A binder for this site on a Lactiplantibacillus PemK/MazF family toxin, part of a type II toxin-antitoxin system, faces a chemically mixed surface. Lysines and polar side chains lie among exposed aromatic and aliphatic groups, so charge pairing, hydrogen bonding and nonpolar packing must be accommodated together. All structures and binding outcomes described here were computed, not measured.

Target sequence: MNEDSKTVKLTNWNNVKIKYANAAIVDDTTINQRRNAIKNDNARELVFQKNIYWADLGENIGHELNKIRPVLVVSKNIYNRTGNVVVIPLSTGPVLANKHMLNCWYKLYKRTYPQLERDSILKTEAIRSISIERLTNSKDISPSETDVSNIVSVCHVNSQDWKRIQGKIKYLIN

Starting binder sequence: MRDLLARFEGLTPYQREVALQMLAQAMDTLRSAQADRRAGTATEEDREEVREDAEMVLFLSERFGFDASDYLDELEAFLRS

Predicted structure:
């Protein structure tokens, strides 16, 4: 009974990635079907900036964020129709009293966003591009059970927070 | 409230939810931009955010086939001023 939990998690994630990759495989007919689904509103490509979605980040390396978790879409809507979106993940680790907060982090409060399960931190240094195939509607919906045609956001961030988040992103790299 | 339900008649549940989310976001953006203008702290970013939301409201209204003209009128009035 080898209990290398990380190896098992990575292996399981690889199988899930294969399912996502196969679901995203396109030929000319499949590409046209996705374009038609957008026109008929059954496509995942309706993903909006400033909105929080559940995303399967899977199992990654080191201190990279894992699991199905909320992510904030920060890319403009005109860029969100390519099959990828740029996101900042939310972390719900020990968000106790802002202890050891990095200057690039931004806290979102459940009081302001009751759709969140708890107070969360946007970790801007974990900004990344992800495939829309990773999006789901709940932390409890396995990636292999996700209905591609029905992804909706958890909520949108308000304008004040959005401006401050943009400042955090700028602070990260300037 | 009844006006919102009527305007979405014929939309699928997915279309209705997406439209409602975008309209709510657009109004939030507009109200924030209007508040900045009244306070004398308006920025070009305020205007750009309103423009982007207005474009998406228009896109959805045309794509899903619902009437967003009252929302678009208000958004456009802000952009013209």
């Amino acid at each position: 009974m080898n209990e290398d939990s990380k190896t098992v998690k990575l292996t399981n994630w690889n199988n899930v990635k294969i399912k996502y990759a196969n679901a995203a495989i396109v030929d000319d007919t499949t590409i046209n079907q996705r374009r038609n689904a957008i026109k008929n509103d059954n496509a995942r490509e309706l993903v909006f900036q400033k909105n929080i979605y559940w995303a399967d980040l899977g199992e990654n390396i080191g201190h990279e964020l894992n699991k199905i978790r909320p992510v904030l879409v920060v890319s403009k809507n005109i860029y969100n129709r390519t099959g990828n979106v740029v996101v900042i993940p939310l972390s719900t680790g020990p968000v106790l009293a802002n202890k050891h907060m990095l200057n690039c982090w931004y806290k979102l409060y459940k009081r302001t966003y009751p759709q969140l399960e708890r107070d969360s931190i946007l970790k801007t240094e974990a900004i990344r591009s992800i495939s829309i195939e990773r999006l789901t509607n709940s932390k409890d919906i396995s990636p292999s059970e996700t209905d591609v045609s029905n992804i909706v956001s958890v909520c949108h961030v308000n304008s004040q927070d959005w401006k401050r988040i943009q400042g955090k992103i700028k602070y990260l790299i300037n | 409230m009844r006006d919102l339900l009527a305007r979405f008649e014929g939309l699928t549940p997915y279309q209705r939810e997406v439209a409602l989310q975008m309209l709510a976001q657009a109004m939030d953006t507009l109200r924030s931009a209007q508040a900045d203008r009244r306070a004398g702290t308006a920025t070009e970013e305020d205007r750009e955010e309103v423009r982007e939301d207005a474009e998406m409201v228009l896109f959805l209204s045309e794509r899903f086939g619902f009437d967003a003209s009252d929302y678009l009128d208000e958004l456009e009035a802000f952009l013209r001023s």

The 81-residue binder met the target through its second and third helices. Each step mutated the parent sequence, meaning the best design up to that point, and was compared with it.

## Step 1

Mutating binder Gln25 to Asp and Ser32 to Asp seemed to hurt predicted binding greatly. Gln25 in helix 2 had hydrogen-bonded to target Asn51 and packed against target Lys50 and His156, while Ser32 only grazed the target. The variant had no reliable pose. Aspartate is shorter and lacks an amide donor, so it may not have replaced glutamine's interactions. The parent sequence was kept.

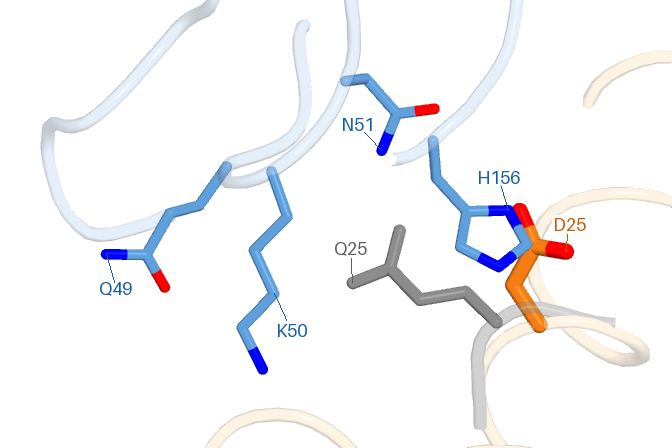
Binder Gln25 to Asp, overlaid on the parent pose near target Lys50, Asn51 and His156, with the old side chain gray, the new one orange and target residues blue. In every panel, a dashed line is a polar contact in that particular model; a bond that most other predictions lack is treated as absent in the text.

## Step 2

In this model, binder Gln21 to Ile, Glu45 to Arg and Phe59 to Pro left the design far worse at binding. Gln21 in helix 2 had hydrogen-bonded to both the backbone and side chain of target Ser153, whereas the other two residues made little contact. No trustworthy complex emerged. Isoleucine cannot form those bonds, and proline could have disrupted helix 3. The mutations were discarded.

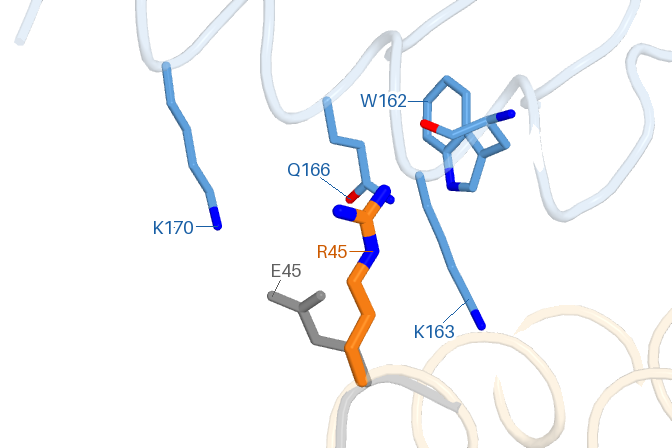
Binder Glu45 to Arg, overlaid on the parent pose near target Trp162, Lys163, Gln166 and Lys170.

## Step 3

Under binder Glu17 to Lys, Met22 to Arg and Ala42 to Val, predicted affinity fell steeply. In helix 2, Glu17 had rested against target Val152 and Met22 against target Phe48; binder Ala42 lay in a loop without stable contact. The variant could not be placed with confidence, leaving the cause unresolved. The parent sequence stood.

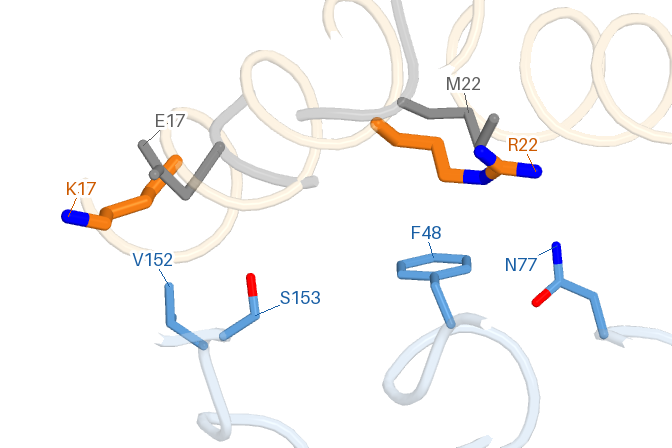
Binder Met22 to Arg and Glu17 to Lys, with target Phe48, Asn77, Val152 and Ser153.

## Step 4

Taken together, binder Gln15 to Trp and Glu49 to Asp appeared to disfavor binding in the model. Position 15, previously without steady contact, now packed against target Leu46. However, Glu49 in helix 3 had formed a salt bridge with target Lys50 and hydrogen bonds with target Trp162 and Gln166, and the shorter aspartate scarcely reached this group. Binder Leu60 and Phe64 also lost their packing, the latter against Leu46, so the tryptophan may have displaced existing contacts. Neither mutation was retained.

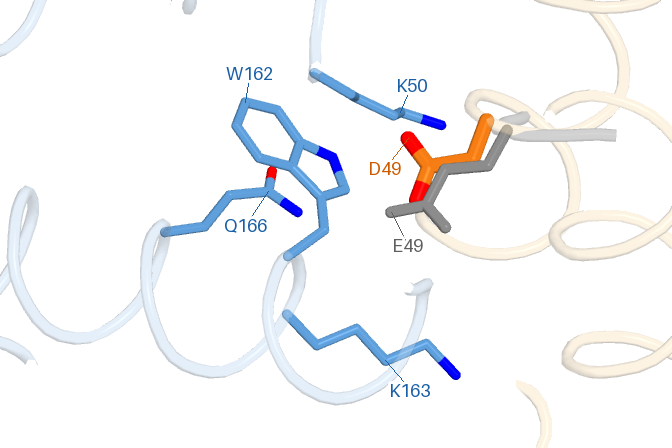
Binder Glu49 to Asp, with target Lys50, Trp162, Lys163 and Gln166.

## Step 5

Changing binder Gln25 to Trp and Arg63 to Val seemed very harmful to predicted binding. Trp25 spread across target Phe48, Gln49, Lys50, Asn77 and His156 but lost the hydrogen bond to target Asn51. Val63 packed against target Ile38 and Lys39, where arginine had made only glancing contact nearby. The added packing may not have compensated for the missing amide, consistent with step 1. The parent sequence was unchanged.

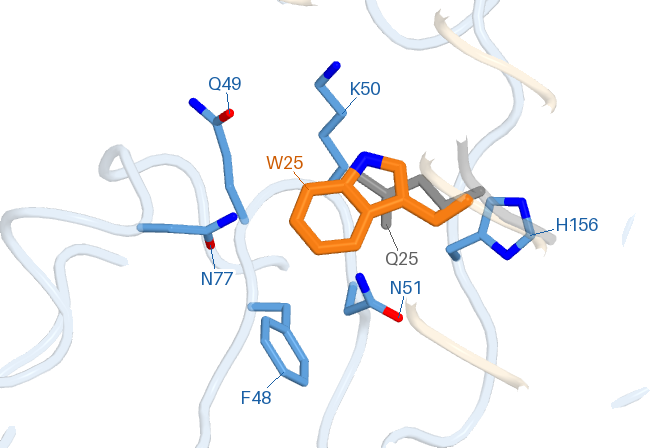
Binder Gln25 to Trp, with target Phe48, Lys50, Asn51, Asn77 and His156.

## Step 6

With binder Asp28 to Thr and Phe59 to Leu, the modelled design became much worse at binding. Asp28 in helix 2 had hydrogen-bonded to target His156, and Phe59 in helix 3 had brushed target Leu46 and Arg81. No dependable pose was obtained. Loss of the carboxylate or of the aromatic ring could have contributed, and both mutations were dropped.

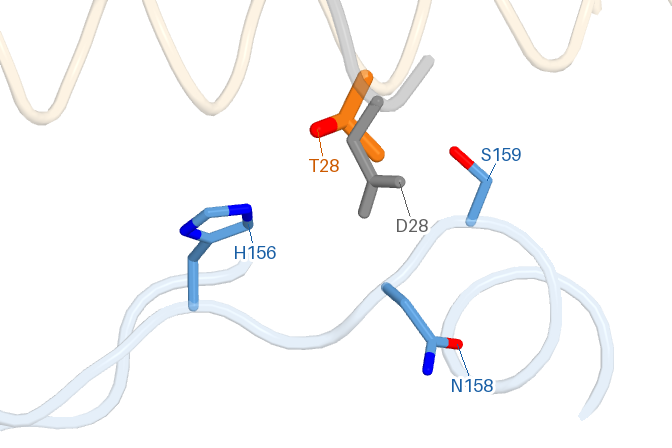
Binder Asp28 to Thr, with target His156, Asn158 and Ser159.

## Step 7

Under binder Asp28 to Tyr, Glu48 to Gln and Glu49 to Arg, computed affinity dropped sharply. These acids had engaged target His156, Lys76 and Lys50, respectively. The variant lacked a credible pose, plausibly because it removed negative charge and added a positive one opposite a lysine-rich surface. It was set aside.

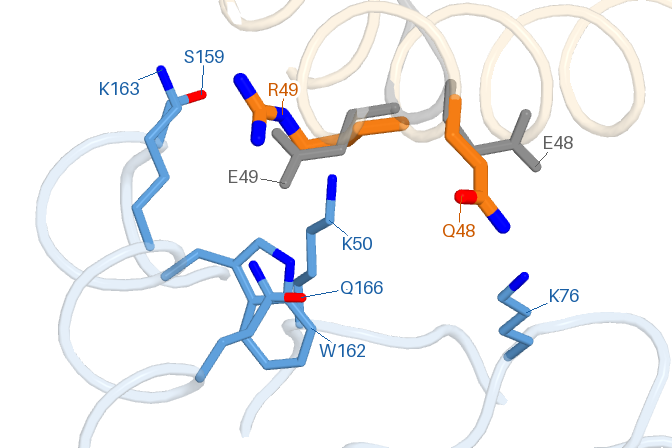
Binder Glu49 to Arg and Glu48 to Gln, overlaid on the parent pose near target Lys50, Lys76, Trp162 and Lys163.

## Step 8

As a pair, binder Asp28 to Asn and Glu45 to Gln were predicted to disfavor binding. Asn28 exchanged the hydrogen bond to target His156 for one to the target Ser159 backbone and packed against target Asn158. Gln45 gained a hydrogen bond to target Gln166, while binder Tyr14 lost its bond to the target Ala43 backbone. Removing negative charge near the target's lysines may have outweighed the new bonds. The parent sequence remained.

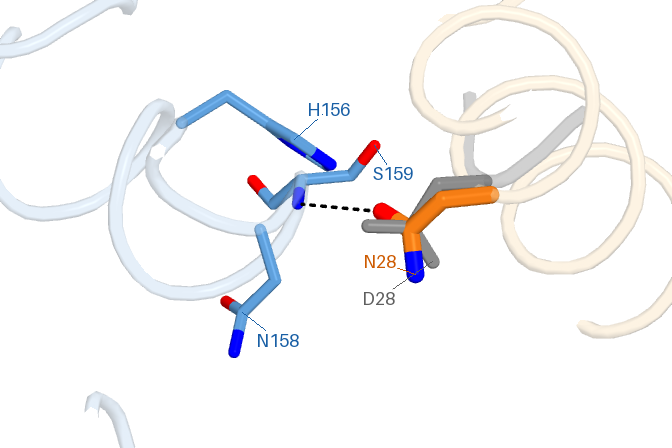
Binder Asp28 to Asn, with target His156, Asn158 and Ser159.

## Step 9

Mutating binder Met22 to Arg and Glu49 to Asp seemed to help predicted binding. Arg22 preserved the packing against target Phe48 and added a hydrogen bond to target Asn51, as suits a long side chain with a polar tip. Asp49 again gave up glutamate's interactions, and binder Glu52 traded its salt bridge with target Lys76 for hydrogen bonds to target Asn77.

Each mutation had appeared in an unfavorable combination, in step 3 or 4, so accompanying changes evidently mattered. Arg22 was the more plausible contributor, although it was not tested alone. This variant became the parent sequence.

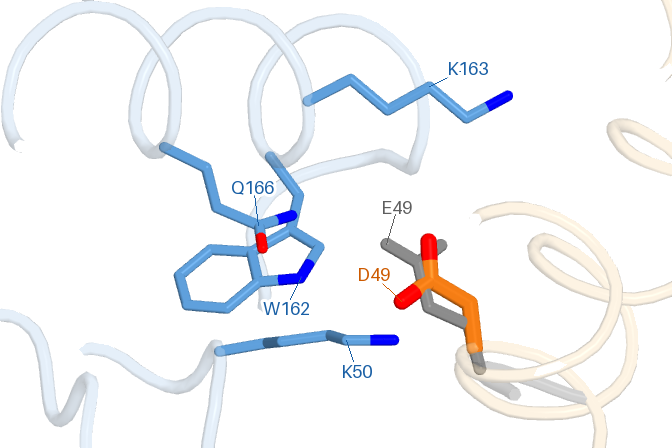
Binder Glu49 to Asp, with target Lys50, Trp162, Lys163 and Gln166.

## Step 10

In this model, binder Glu48 to Leu and Phe59 to Tyr left binding far weaker. Leu48 lost the salt bridge to target Lys76 and found no stable replacement. Phe59 had by now packed against target Arg81, but tyrosine merely skimmed target Asn42, and binder Phe64 lost contact with target Leu46. Helix 3 may thus have been loosened at both ends, despite a new salt bridge from binder Asp49 to target Lys50. The mutations were not kept.

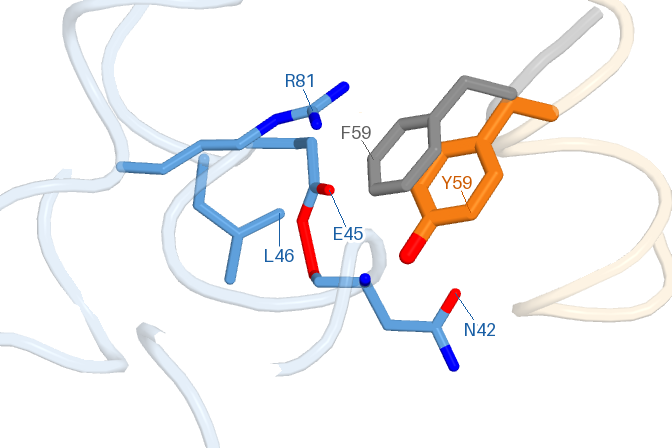
Binder Phe59 to Tyr, with target Asn42, Glu45, Leu46 and Arg81.

## Step 11

Under binder Arg63 to Met and Phe64 to Asp, predicted affinity declined greatly. In the parent sequence, Arg63 had hydrogen-bonded to target Asn42 and formed a salt bridge with target Glu45, while Phe64 covered target Leu46. No reliable pose remained. Methionine cannot pair with an acid, and aspartate is a poor partner for leucine, so either could have been responsible. The parent sequence was retained.

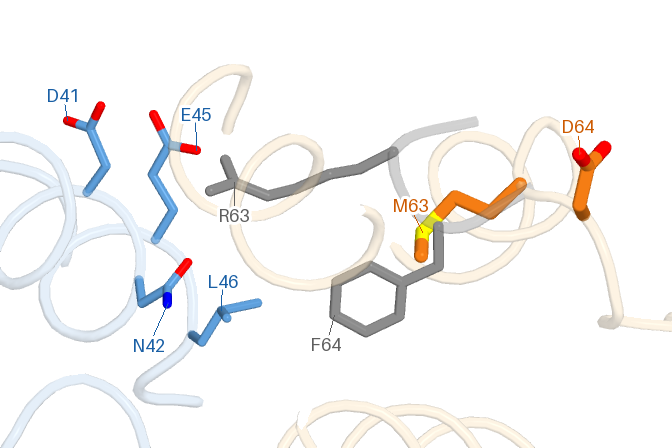
Binder Arg63 to Met and Phe64 to Asp, overlaid on the parent pose near target Asp41, Asn42, Glu45 and Leu46.

## Step 12

Taken together, binder Asp28 to Glu, Asp49 to Ile and Leu60 to Met appeared strongly unfavorable for modelled binding. Both aspartates had been only marginally in contact, and Leu60 had packed against target Phe48. The variant's placement was uncertain, and these modest contacts did not explain so large a loss. It was discarded.

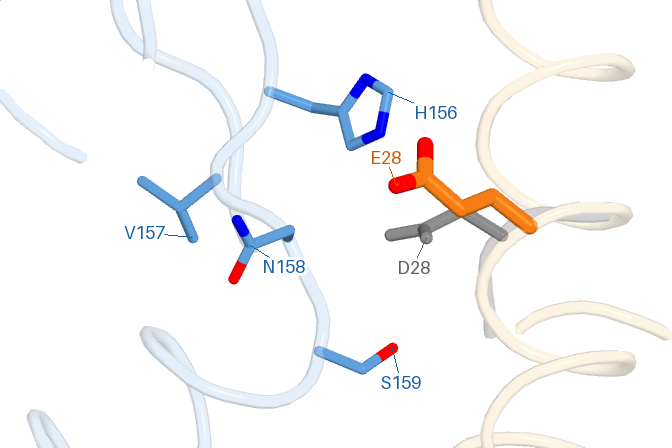
Binder Asp28 to Glu, overlaid on the parent pose near target His156, Asn158 and Ser159.

## Step 13

Changing binder Gln21 to Leu, Asp28 to Ser and Arg63 to Tyr seemed to hurt predicted binding severely. Asp28 had lain lightly against target His156 and Ser159, while Gln21 had bonded to target Ser153 and Arg63 to target Asn42 and Glu45. No convincing complex was found, perhaps because polar anchors on both helices were removed at once. The parent sequence stood.

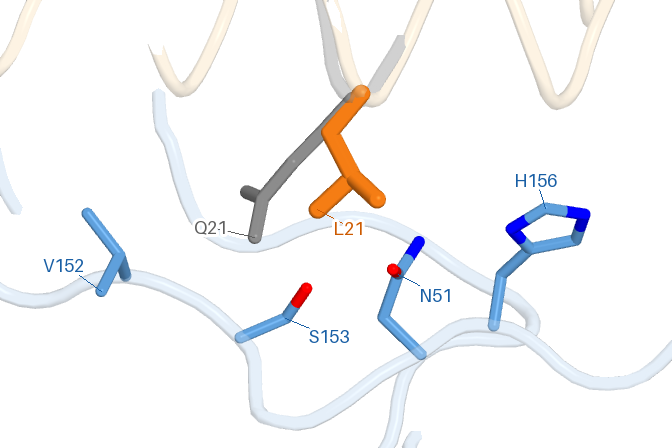
Binder Gln21 to Leu, overlaid on the parent pose near target Asn51, Val152, Ser153 and His156.

## Step 14

With binder Asp49 to Phe, Glu55 to Asp and Glu62 to Arg, the modelled design became far better at binding. Where aspartate had hardly reached the target, Phe49 packed against target Trp162 and Lys163. Positions 55 and 62 made no stable contact before or after. Binder Val18 regained packing on target Phe48, while binder Glu52 lost its bonds to target Asn77.

An aromatic ring suits both an indole and a lysine's aliphatic stem, and may have offered a broader face than isoleucine did in step 12. Phe49 was therefore the likeliest contributor, though indirect effects of the other mutations could not be excluded. All three entered the parent sequence.

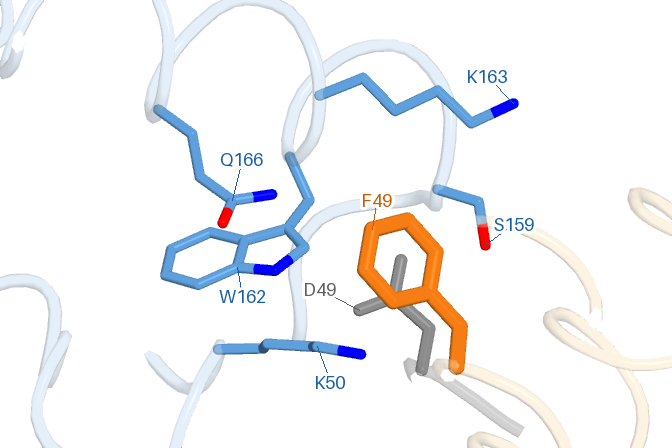
Binder Asp49 to Phe, with target Lys50, Trp162, Lys163 and Gln166.

## Step 15

Under binder Gln21 to Thr, Leu60 to Val and Phe64 to Arg, computed affinity fell markedly. Gln21 had bonded to target Ser153, Leu60 had just reached target Phe48, and Phe64 had packed against target Leu46. The variant had no dependable pose. Threonine may have been too short to replace glutamine, and position 64 again received a charge opposite a leucine. None was carried forward.

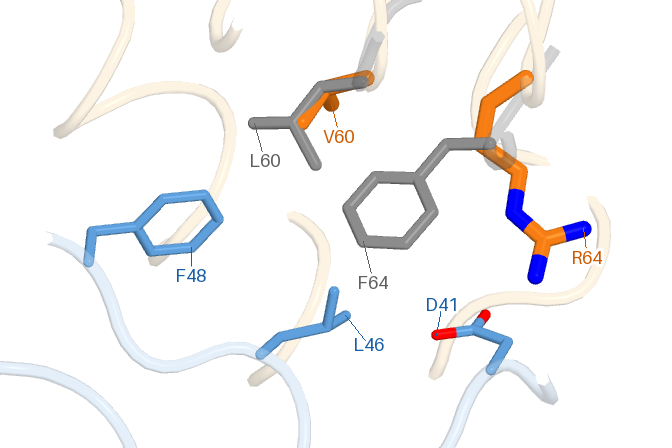
Binder Phe64 to Arg and Leu60 to Val, overlaid on the parent pose near target Asp41, Leu46 and Phe48.

## Step 16

In combination, binder Tyr14 to Arg and Arg22 to Met were predicted to disfavor binding strongly. Tyr14 in helix 2 had hydrogen-bonded to the target Ala43 backbone and packed against target Ala43, Leu46, Asn150 and Val152. Arg14 bonded to the backbone of target Asn150 and Ile151 but abandoned Ala43 and Leu46. Met22 kept its contact with target Phe48 and lost the bond to target Asn51. Tyrosine's bridging of two target segments may have been hard to replace, although the reversion could also have mattered. The parent sequence was kept.

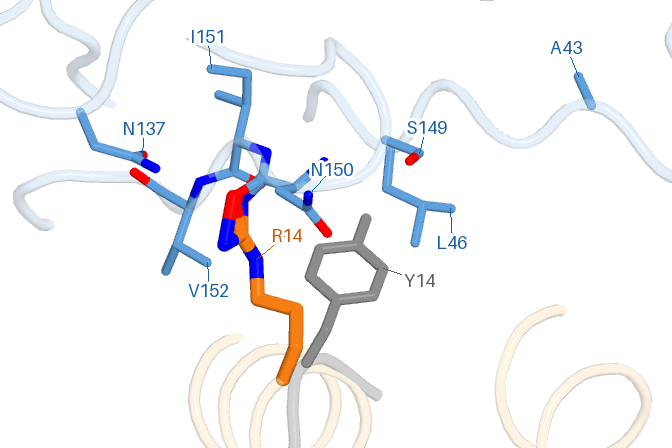
Binder Tyr14 to Arg, with target Ala43, Leu46, Asn150, Ile151 and Val152.

## The final design and the site's preferences

The best design came from step 14 and differed from the start by Met22 to Arg, Glu49 to Phe, Glu55 to Asp and Glu62 to Arg. Its interface was modelled with confidence, and its predicted binding was far better than that of the starting binder.

Final binder sequence: MRDLLARFEGLTPYQREVALQRLAQAMDTLRSAQADRRAGTATEEDREFVREDADMVLFLSRRFGFDASDYLDELEAFLRS

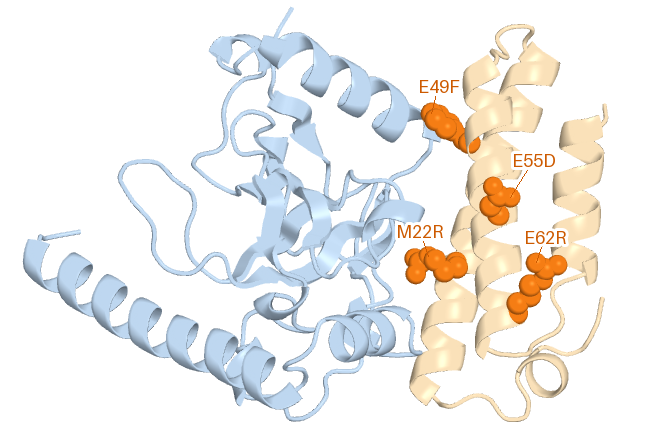
The final complex, with the target pale blue, the binder pale orange and side chains that differ from the start shown as orange spheres.

On binder helix 2, the predictions favored Tyr14 spanning target Ala43, Leu46 and Val152, and glutamines at 21 and 25 bonding to target Ser153 and Asn51. They also favored arginine at 22, packing on target Phe48 while reaching Asn51, and aspartate at 28 beside target His156.

On helix 3, they favored an aromatic residue at 49 against target Trp162 and Lys163, with nonpolar Met56, Phe59 and Phe64 covering target Phe48 and Leu46. Charge pairs completed the interface: binder Asp36 and Asp46 with target Lys163, binder Glu52 with target Lys50, and binder Arg63 with target Asp41.

The predictions argued against replacing the bonding glutamines, neutralizing binder Glu48, placing charge at 64 or trading hydrogen bonds for bulk alone. Because mutations were always combined, these preferences remained inferences about individual positions.